# Shaping a nanobody against a DUF4926 protein

A phenylalanine sits on one strand of the target site, among other hydrophobic residues and several acidic ones. The target is a DUF4926 domain-containing protein from Eubacteriales, and the binder is a nanobody. All structures and binding outcomes here are computed, not measured.

Target sequence: MYYKQVMLYAVRTPCGEDVIEGEFVGVRTKSGNEYYGILYDVGSEELKVVVVTDSDKEVSIKYSDIESLSPESKDF

Starting nanobody: QVQLQESGGGLVQAGGSLRLSCAASGSDLNLIAEGWYRQAPGKLRELVAAIFRNGTIKYADSVKGRFTISRDNAKNTVYLQMNSLKAEDTAVYYCNAIKKDDYGADVYWGQGTQVTVSS

Here is the predicted structure of the unmutated complex.
């Protein structure tokens, strides 16, 4: 057993809230899609989510397409 | 590179219990989230339970109060204790892990373990 430094990226919302990789999130897109799942990759132009239930296991969402992003407290 | 190996599935009577295990192996096991998903025939895969690096735990409403997820950090193993099993819990259960490094994130899935609940 040992301690190890890790780095997690966060996305800062327009309201100033930081949402960190590894959090359970809800994402609503400008086209009206809703995704719920685990935020696992915060990139420069998009983020990626392992979705809770869907035909797709993982989705990528460009920041330009995001209507809202929030940490979700809802159990699923 | 991470490998996930599930075990503990099988046939169990309704009302019974099973404990699933997911052992992670590989280099640099910096996992930010781990969990269990399940898929029944003809249905979409669904989240059952997840455990995060900070100890936060999430459950699907259908299993809350019956299932418990836990992690043994020394063994790099995640467990799913399933109590009061019902026929609708019959599914293939998949272990999932998310690893984050400086260059991006990777998602890993196990091969799945069958859980069958008989009445």
């Amino acid at each position: 057993m040992y301690y190890k430094q890790v780095m997690l990226y966060a996305v800062r919302t327009p309201c100033g809230e930081d949402v960190i990789e590894g959090e359970f999130v809800g994402v609503r897109t400008k086209s009206g899609n809703e995704y719920y799942g685990i935020l696992y990759d915060v990139g420069s132009e998009e983020l990626k989510v392992v979705v809770v239930t869907d035909s797709d296991k993982e989705v990528s969402i460009k920041y330009s397409d995001i209507e809202s992003l929030s940490p979700e407290s809802k159990d699923f | 590179q991470v490998q996930l190996q599930e075990s503990g599935g099988g046939l169990v009577q309704a009302g019974g219990s099973l404990r699933l295990s997911c052992a992670a192996s590989g280099s640099d096991l910096n996992l930010i989230a781990e969990g269990w998903y399940r898929q029944a025939p003809g249905k979409l895969r669904e989240l059952v339970a997840a455990i995060f690096r900070n100890g936060t735990i999430k459950y699907a409403d259908s299993v809350k109060g019956r299932f418990t997820i836990s992690r043994d950090n020394a063994k790099n193993t995640v467990y799913l204790q399933m109590n009061s099993l019902k026929a609708e819990d019959t599914a293939v259960y998949y272990c999932n892990a998310i690893k984050k490094d400086d260059y991006g994130a990777d998602v890993y899935w196990g091969q799945g373990t069958q859980v069958t609940v008989s009445s």

Each step makes replacements in the parent sequence, the best nanobody so far. Numbering runs sequentially along each chain, and CDR1 to CDR3 are the binder's variable loops.

## Step 1

If only improvements are worth keeping, do Ala33 to Tyr and Phe52 to Leu qualify?

They do; predicted binding rises, and both are kept. The starting design has no reliable placement, whereas now Tyr33 (CDR1) rests against target Ile38 and Leu52 (CDR2) against target Phe24. Either hydrophobic contact may help seat the binder.

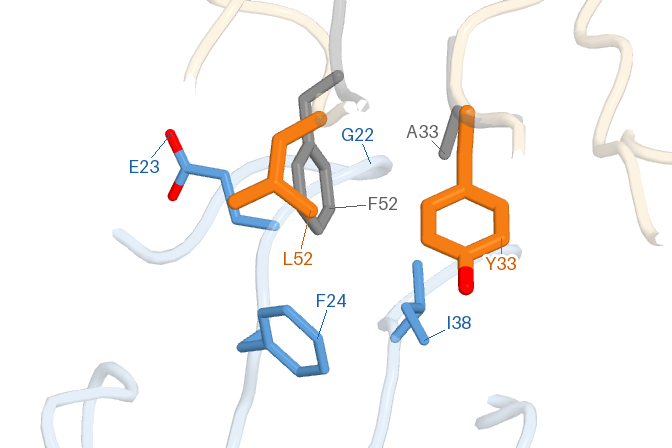
Ala33 to Tyr and Phe52 to Leu near target Phe24 and Ile38, with old side chains gray, new ones orange and target residues blue. In every panel, a dashed line is a polar contact in that particular model; some don't hold up in repeat predictions, and the text doesn't count them.

## Step 2

Do Tyr33 to Asp and Leu52 to Pro make a stronger or weaker binder?

Weaker, by prediction. Both side chains that met target Ile38 and Phe24 are replaced, and the pose becomes uncertain. Aspartate probably suits that greasy patch poorly, and proline may distort CDR2.

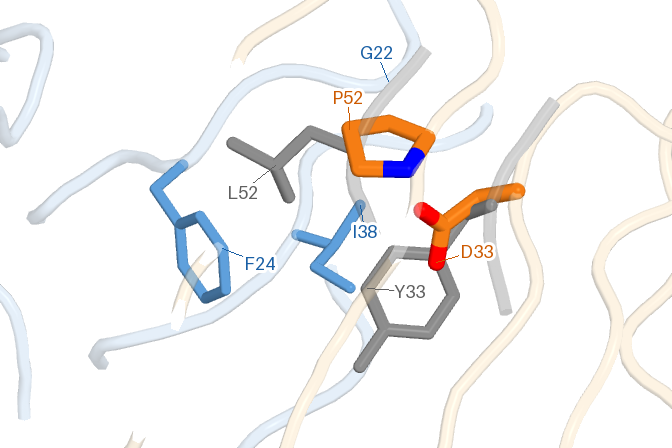
Tyr33 to Asp and Leu52 to Pro near target Phe24 and Ile38.

## Step 3

Briefly, what do Asp28 to Glu and Lys100 to Tyr do?

They impair predicted binding, leaving no dependable pose. In the parent sequence, Asp28 (CDR1) pairs with target Lys4, and Lys100 (CDR3) with target Glu21 and Asp41. Tyrosine cannot form those salt bridges, though either replacement could be responsible.

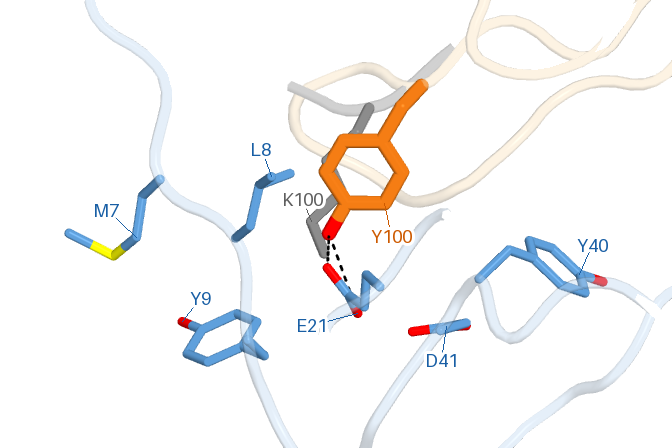
Lys100 to Tyr near target Glu21 and Asp41.

## Step 4

What verdict does Tyr59 to Arg earn?

Neutral; predicted binding is about flat, and the parent sequence stays. Tyr59 (CDR2) only grazes target Phe76, and arginine merely brushes target Asp75 and Phe76.

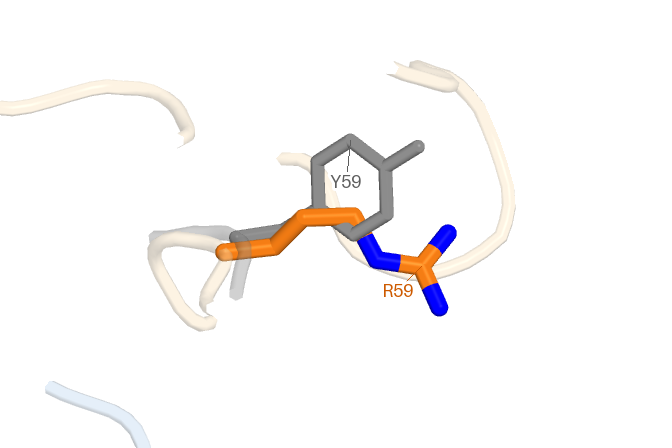
Tyr59 to Arg, with no target residue close enough to draw.

## Step 5

Does Lys100 to Arg reduce binding?

No, it greatly increases predicted binding and is kept. Arginine retains the salt bridges to target Glu21 and Asp41, while its packing shifts from target Leu8 and Glu21 to Tyr9. Its broad, flat charged group may span the acids better. Binder Arg53 and Ala105 gain hydrogen bonds, although Asp28 loses its salt bridge.

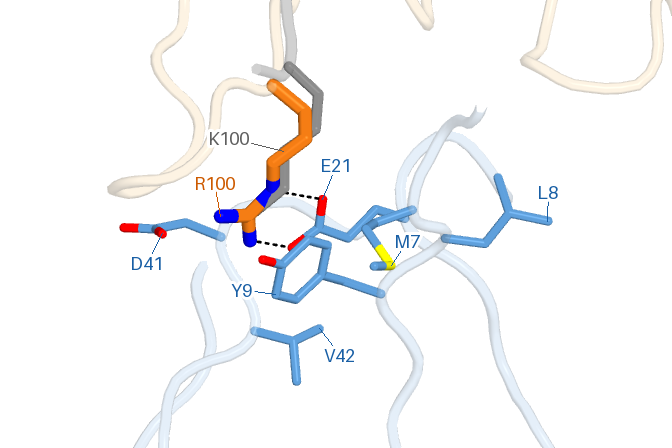
Lys100 to Arg near target Tyr9, Glu21 and Asp41.

## Step 6

Could Tyr59 to Val with Ala105 to His boost binding?

No, predicted binding falls sharply, with no convincing pose. Ala105 (CDR3) lies against target Tyr40 and Asp41, its backbone hydrogen bonding to the latter. Histidine may crowd that spot, whereas binder position 59 is peripheral.

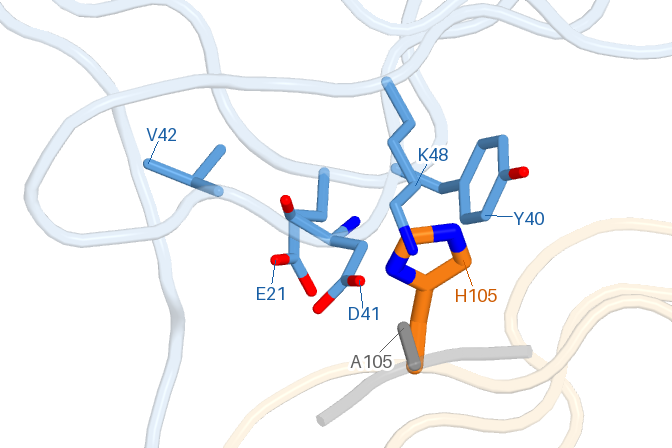
Ala105 to His, overlaid on the parent's pose, near target Tyr40 and Asp41.

## Step 7

Do Leu52 to Trp, Asn54 to Glu and Ala105 to Trp qualify as an improvement?

They don't; modelled binding drops steeply and placement becomes unreliable. The tryptophans may be too bulky against target Phe24 and Tyr40, and Glu54 (CDR2) could repel target Glu23, which asparagine only skims.

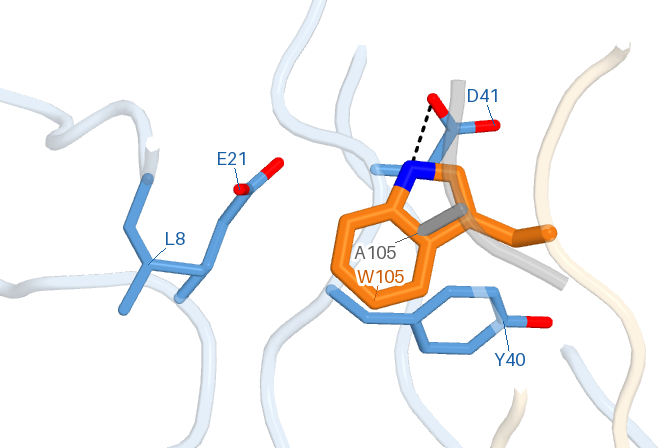
Ala105 to Trp near target Tyr40 and Asp41.

## Step 8

Is the binder stronger or weaker with Leu52 to Thr and Lys58 to Leu?

Much weaker, as computed. Both CDR2 positions still touch target Phe24, and they add contacts with target Gly22 and Lys74 to Phe76, respectively. However, binder framework residues Tyr37 and Leu44 lose contacts with target Val51, Val52 and Asp54, suggesting a costly shift.

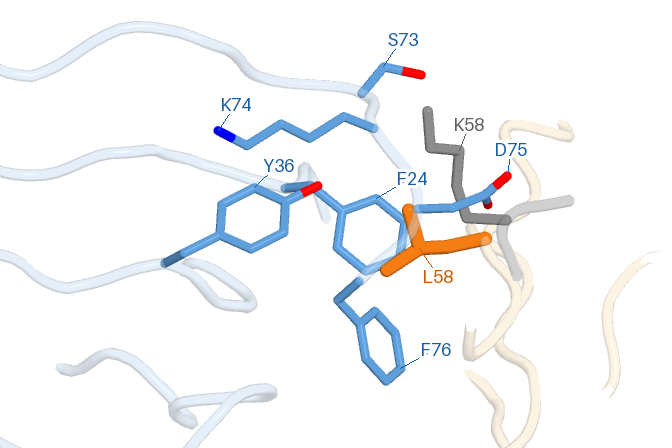
Lys58 to Leu near target Phe24, Asp75 and Phe76.

## Step 9

In short, how does Ala105 to Val affect binding?

It severely impairs predicted binding. This modest enlargement alone leaves no trustworthy pose, suggesting that alanine fills the available room against target Tyr40 and Asp41. That also fits the histidine and tryptophan results.

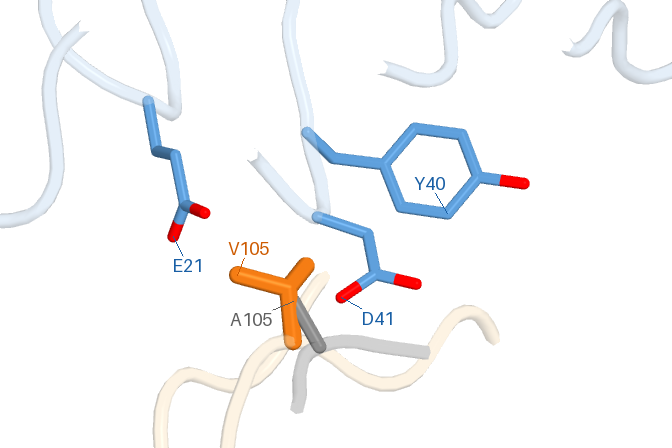
Ala105 to Val, overlaid on the parent's pose, near target Tyr40 and Asp41.

## Step 10

What is the verdict on Tyr33 to Asp, Asn54 to Leu and Gly104 to Thr?

Very unfavorable; predicted binding plunges and the pose is unresolved. Asn54 and Gly104 (CDR3) hardly reach the target, so losing tyrosine against target Ile38 is a plausible cause, though threonine could also strain the loop.

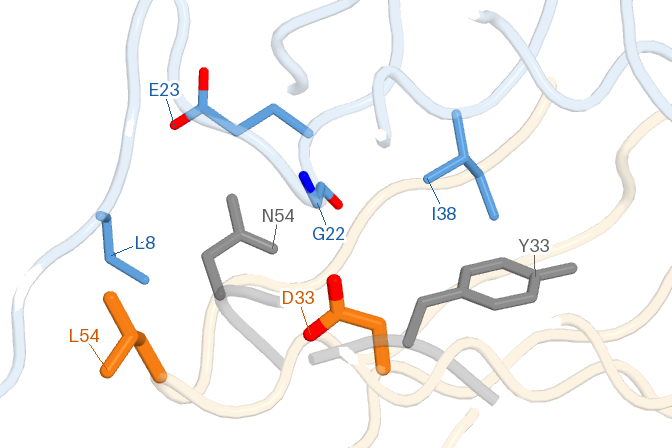
Tyr33 to Asp and Asn54 to Leu near target Glu23 and Ile38.

## Step 11

Does Lys58 to Leu alone reduce binding?

Yes, predicted binding falls greatly. Leucine still meets target Phe24, but binder Leu47 and Leu52 lose that ring. Asp28 regains its salt bridge, which apparently cannot offset the disrupted packing.

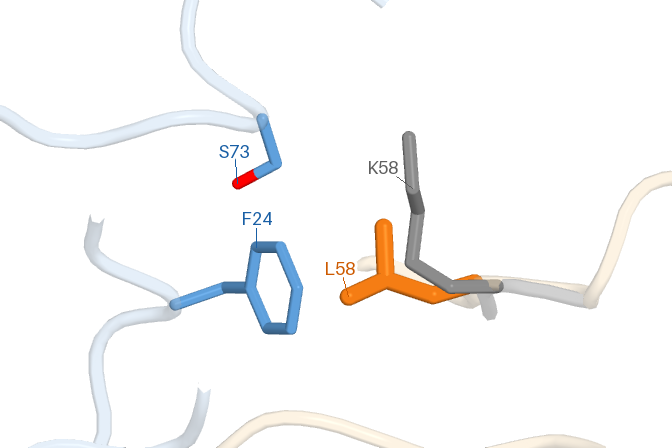
Lys58 to Leu near target Phe24 and Ser73.

## Step 12

Could Asn30 to Val, Asn54 to Ser and Val107 to Ile boost binding?

Yes, binding is expected to rise, and all are kept. Val30 (CDR1) leans on target Lys4, where asparagine had no steady partner. Ser54 turns a glancing contact with target Glu23 into hydrogen bonds. Ile107 (CDR3) keeps target Tyr40 and Val50 but leaves Glu58. Their contributions cannot be separated.

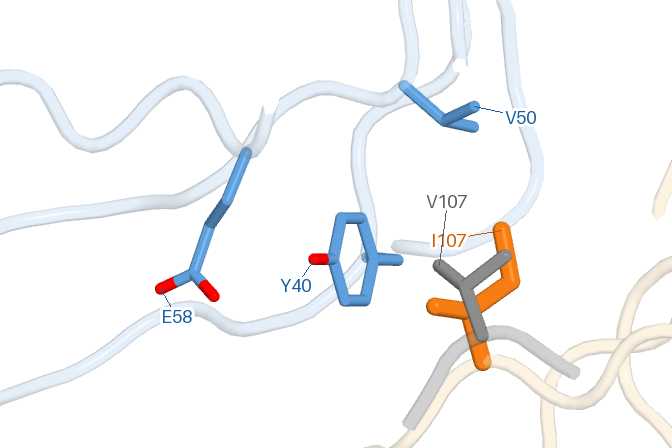
Val107 to Ile near target Tyr40, Val50 and Glu58.

## Step 13

With room only for improvements, do Leu52 to Phe and Arg53 to Ile qualify?

They don't; computed binding drops sharply. Phe52 reaches target Phe76 as well as Phe24, but binder Leu47 loses the latter. Ile53 (CDR2) lacks arginine's hydrogen bonds to target Glu21, Gly22 and Glu23, so the loop probably grips that stretch less well.

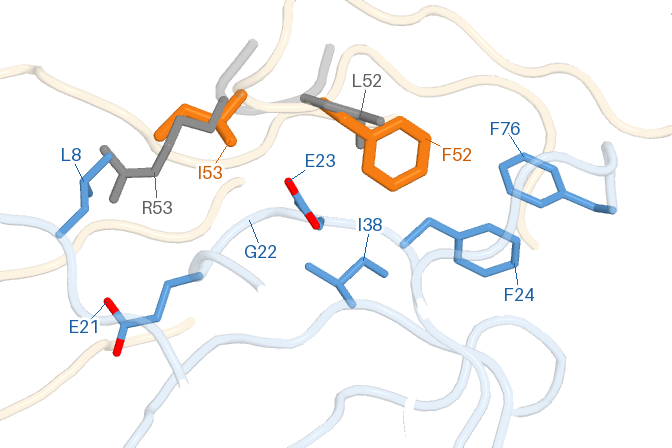
Leu52 to Phe and Arg53 to Ile near target Gly22, Glu23 and Phe24.

## Step 14

Do Arg53 to Ala and Gly104 to Ser give a stronger or weaker binder?

Stronger, by prediction, and both are kept. Ala53 gives up target Leu8, Ile20 and Glu21 but preserves its backbone hydrogen bonds to Gly22 and Glu23, while binder Ile32 picks up target Leu8. Ser104, like glycine, scarcely meets target Asp41. These contacts do not clearly explain the gain.

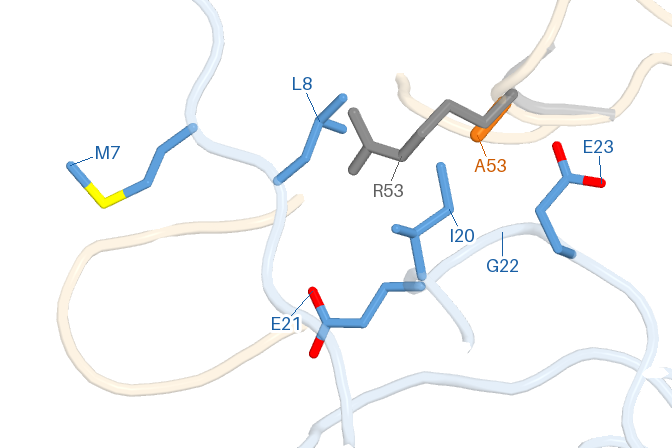
Arg53 to Ala near target Leu8, Gly22 and Glu23.

## Step 15

Briefly, what follows from Val30 to Asp, Ile32 to Asn and Leu52 to Arg?

Predicted binding suffers badly, and no clear pose emerges. In the parent sequence, Val30 touches target Lys4 and Val6, Ile32 (CDR1) target Leu8 and Glu21, and Leu52 target Glu23 and Phe24. Polar replacements probably sacrifice this packing.

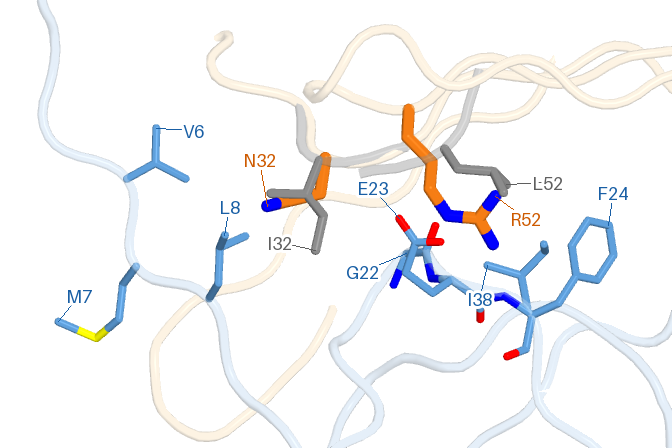
Ile32 to Asn and Leu52 to Arg, overlaid on the parent's pose, near target Leu8 and Phe24.

## Step 16

What verdict does Arg100 to Ser receive?

Strongly unfavorable for predicted binding. Arginine pairs with target Glu21, lies against Met7 and Tyr9, and hydrogen bonds to the Val42 backbone. Short, uncharged serine manages only a hydrogen bond to the target's Met7 backbone.

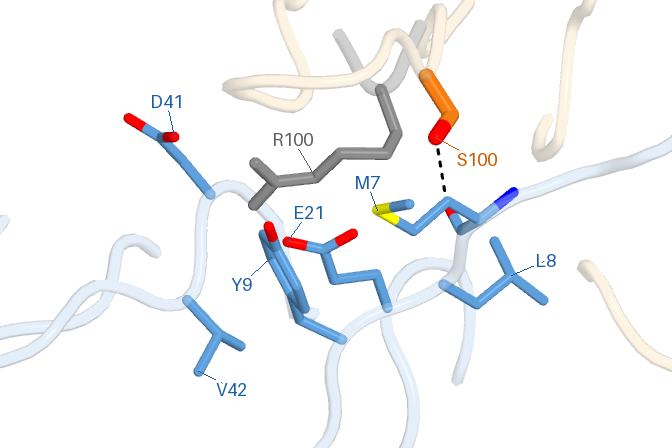
Arg100 to Ser near target Met7, Tyr9 and Glu21.

## Step 17

Do Asp28 to Gly, Leu52 to Gln and Ile98 to Thr reduce binding?

Yes, modelled binding falls steeply. Gly28 forfeits the salt bridge to target Lys4, and binder Val30 loses that lysine too, which may contribute. Gln52 keeps its neighbors and adds a hydrogen bond to the target's Phe24 backbone, and Thr98 (CDR3) still meets target Tyr40, but both offer less hydrophobic surface.

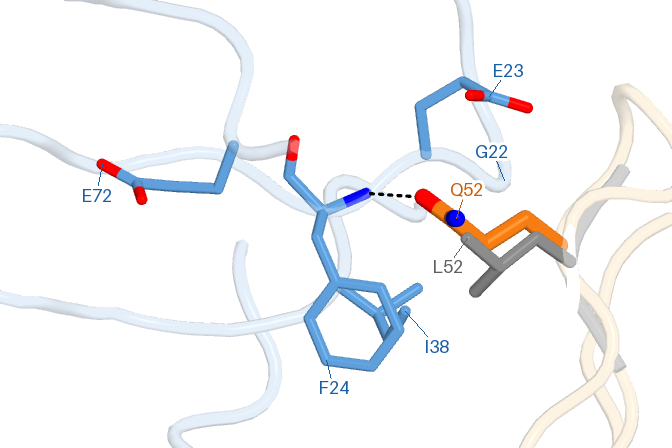
Leu52 to Gln near target Glu23 and Phe24.

## The resulting design

The best design comes from step 14 and is predicted to bind far better than the start, with a confidently modelled interface.

Final sequence: QVQLQESGGGLVQAGGSLRLSCAASGSDLVLIYEGWYRQAPGKLRELVAAILASGTIKYADSVKGRFTISRDNAKNTVYLQMNSLKAEDTAVYYCNAIKRDDYSADIYWGQGTQVTVSS

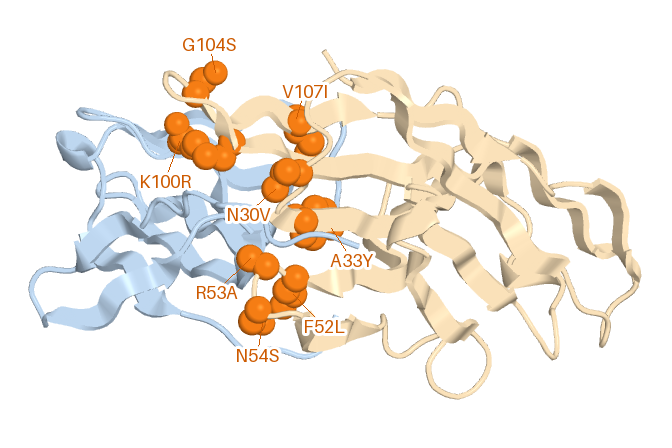
The final complex, with target pale blue, binder pale orange and side chains that differ from the start as orange spheres.

## What this target wants

The clearest preferences come from single replacements. The predictions favor arginine at binder position 100, reaching target Glu21 and Tyr9; small alanine at 105, beside target Asp41; and lysine over leucine at 58, beside target Phe24.

Combined replacements suggest hydrophobic packing from binder Val30, Ile32, Tyr33 and Leu52, with Asp28 facing target Lys4. Small Ala53 and Ser54 suit hydrogen bonding along target Gly22 and Glu23. Binder Ile98 and Ile107 cover target Tyr40, while framework Tyr37, Leu44, Arg45, Leu47 and Trp109 line target Val50 to Ser55.

The predictions argue against enlarging binder position 105, removing the charge at 100 or, more tentatively, placing aspartate at 33 or polar or aromatic residues at 52. They also disfavor designs that gain local contacts while loosening the framework's hold.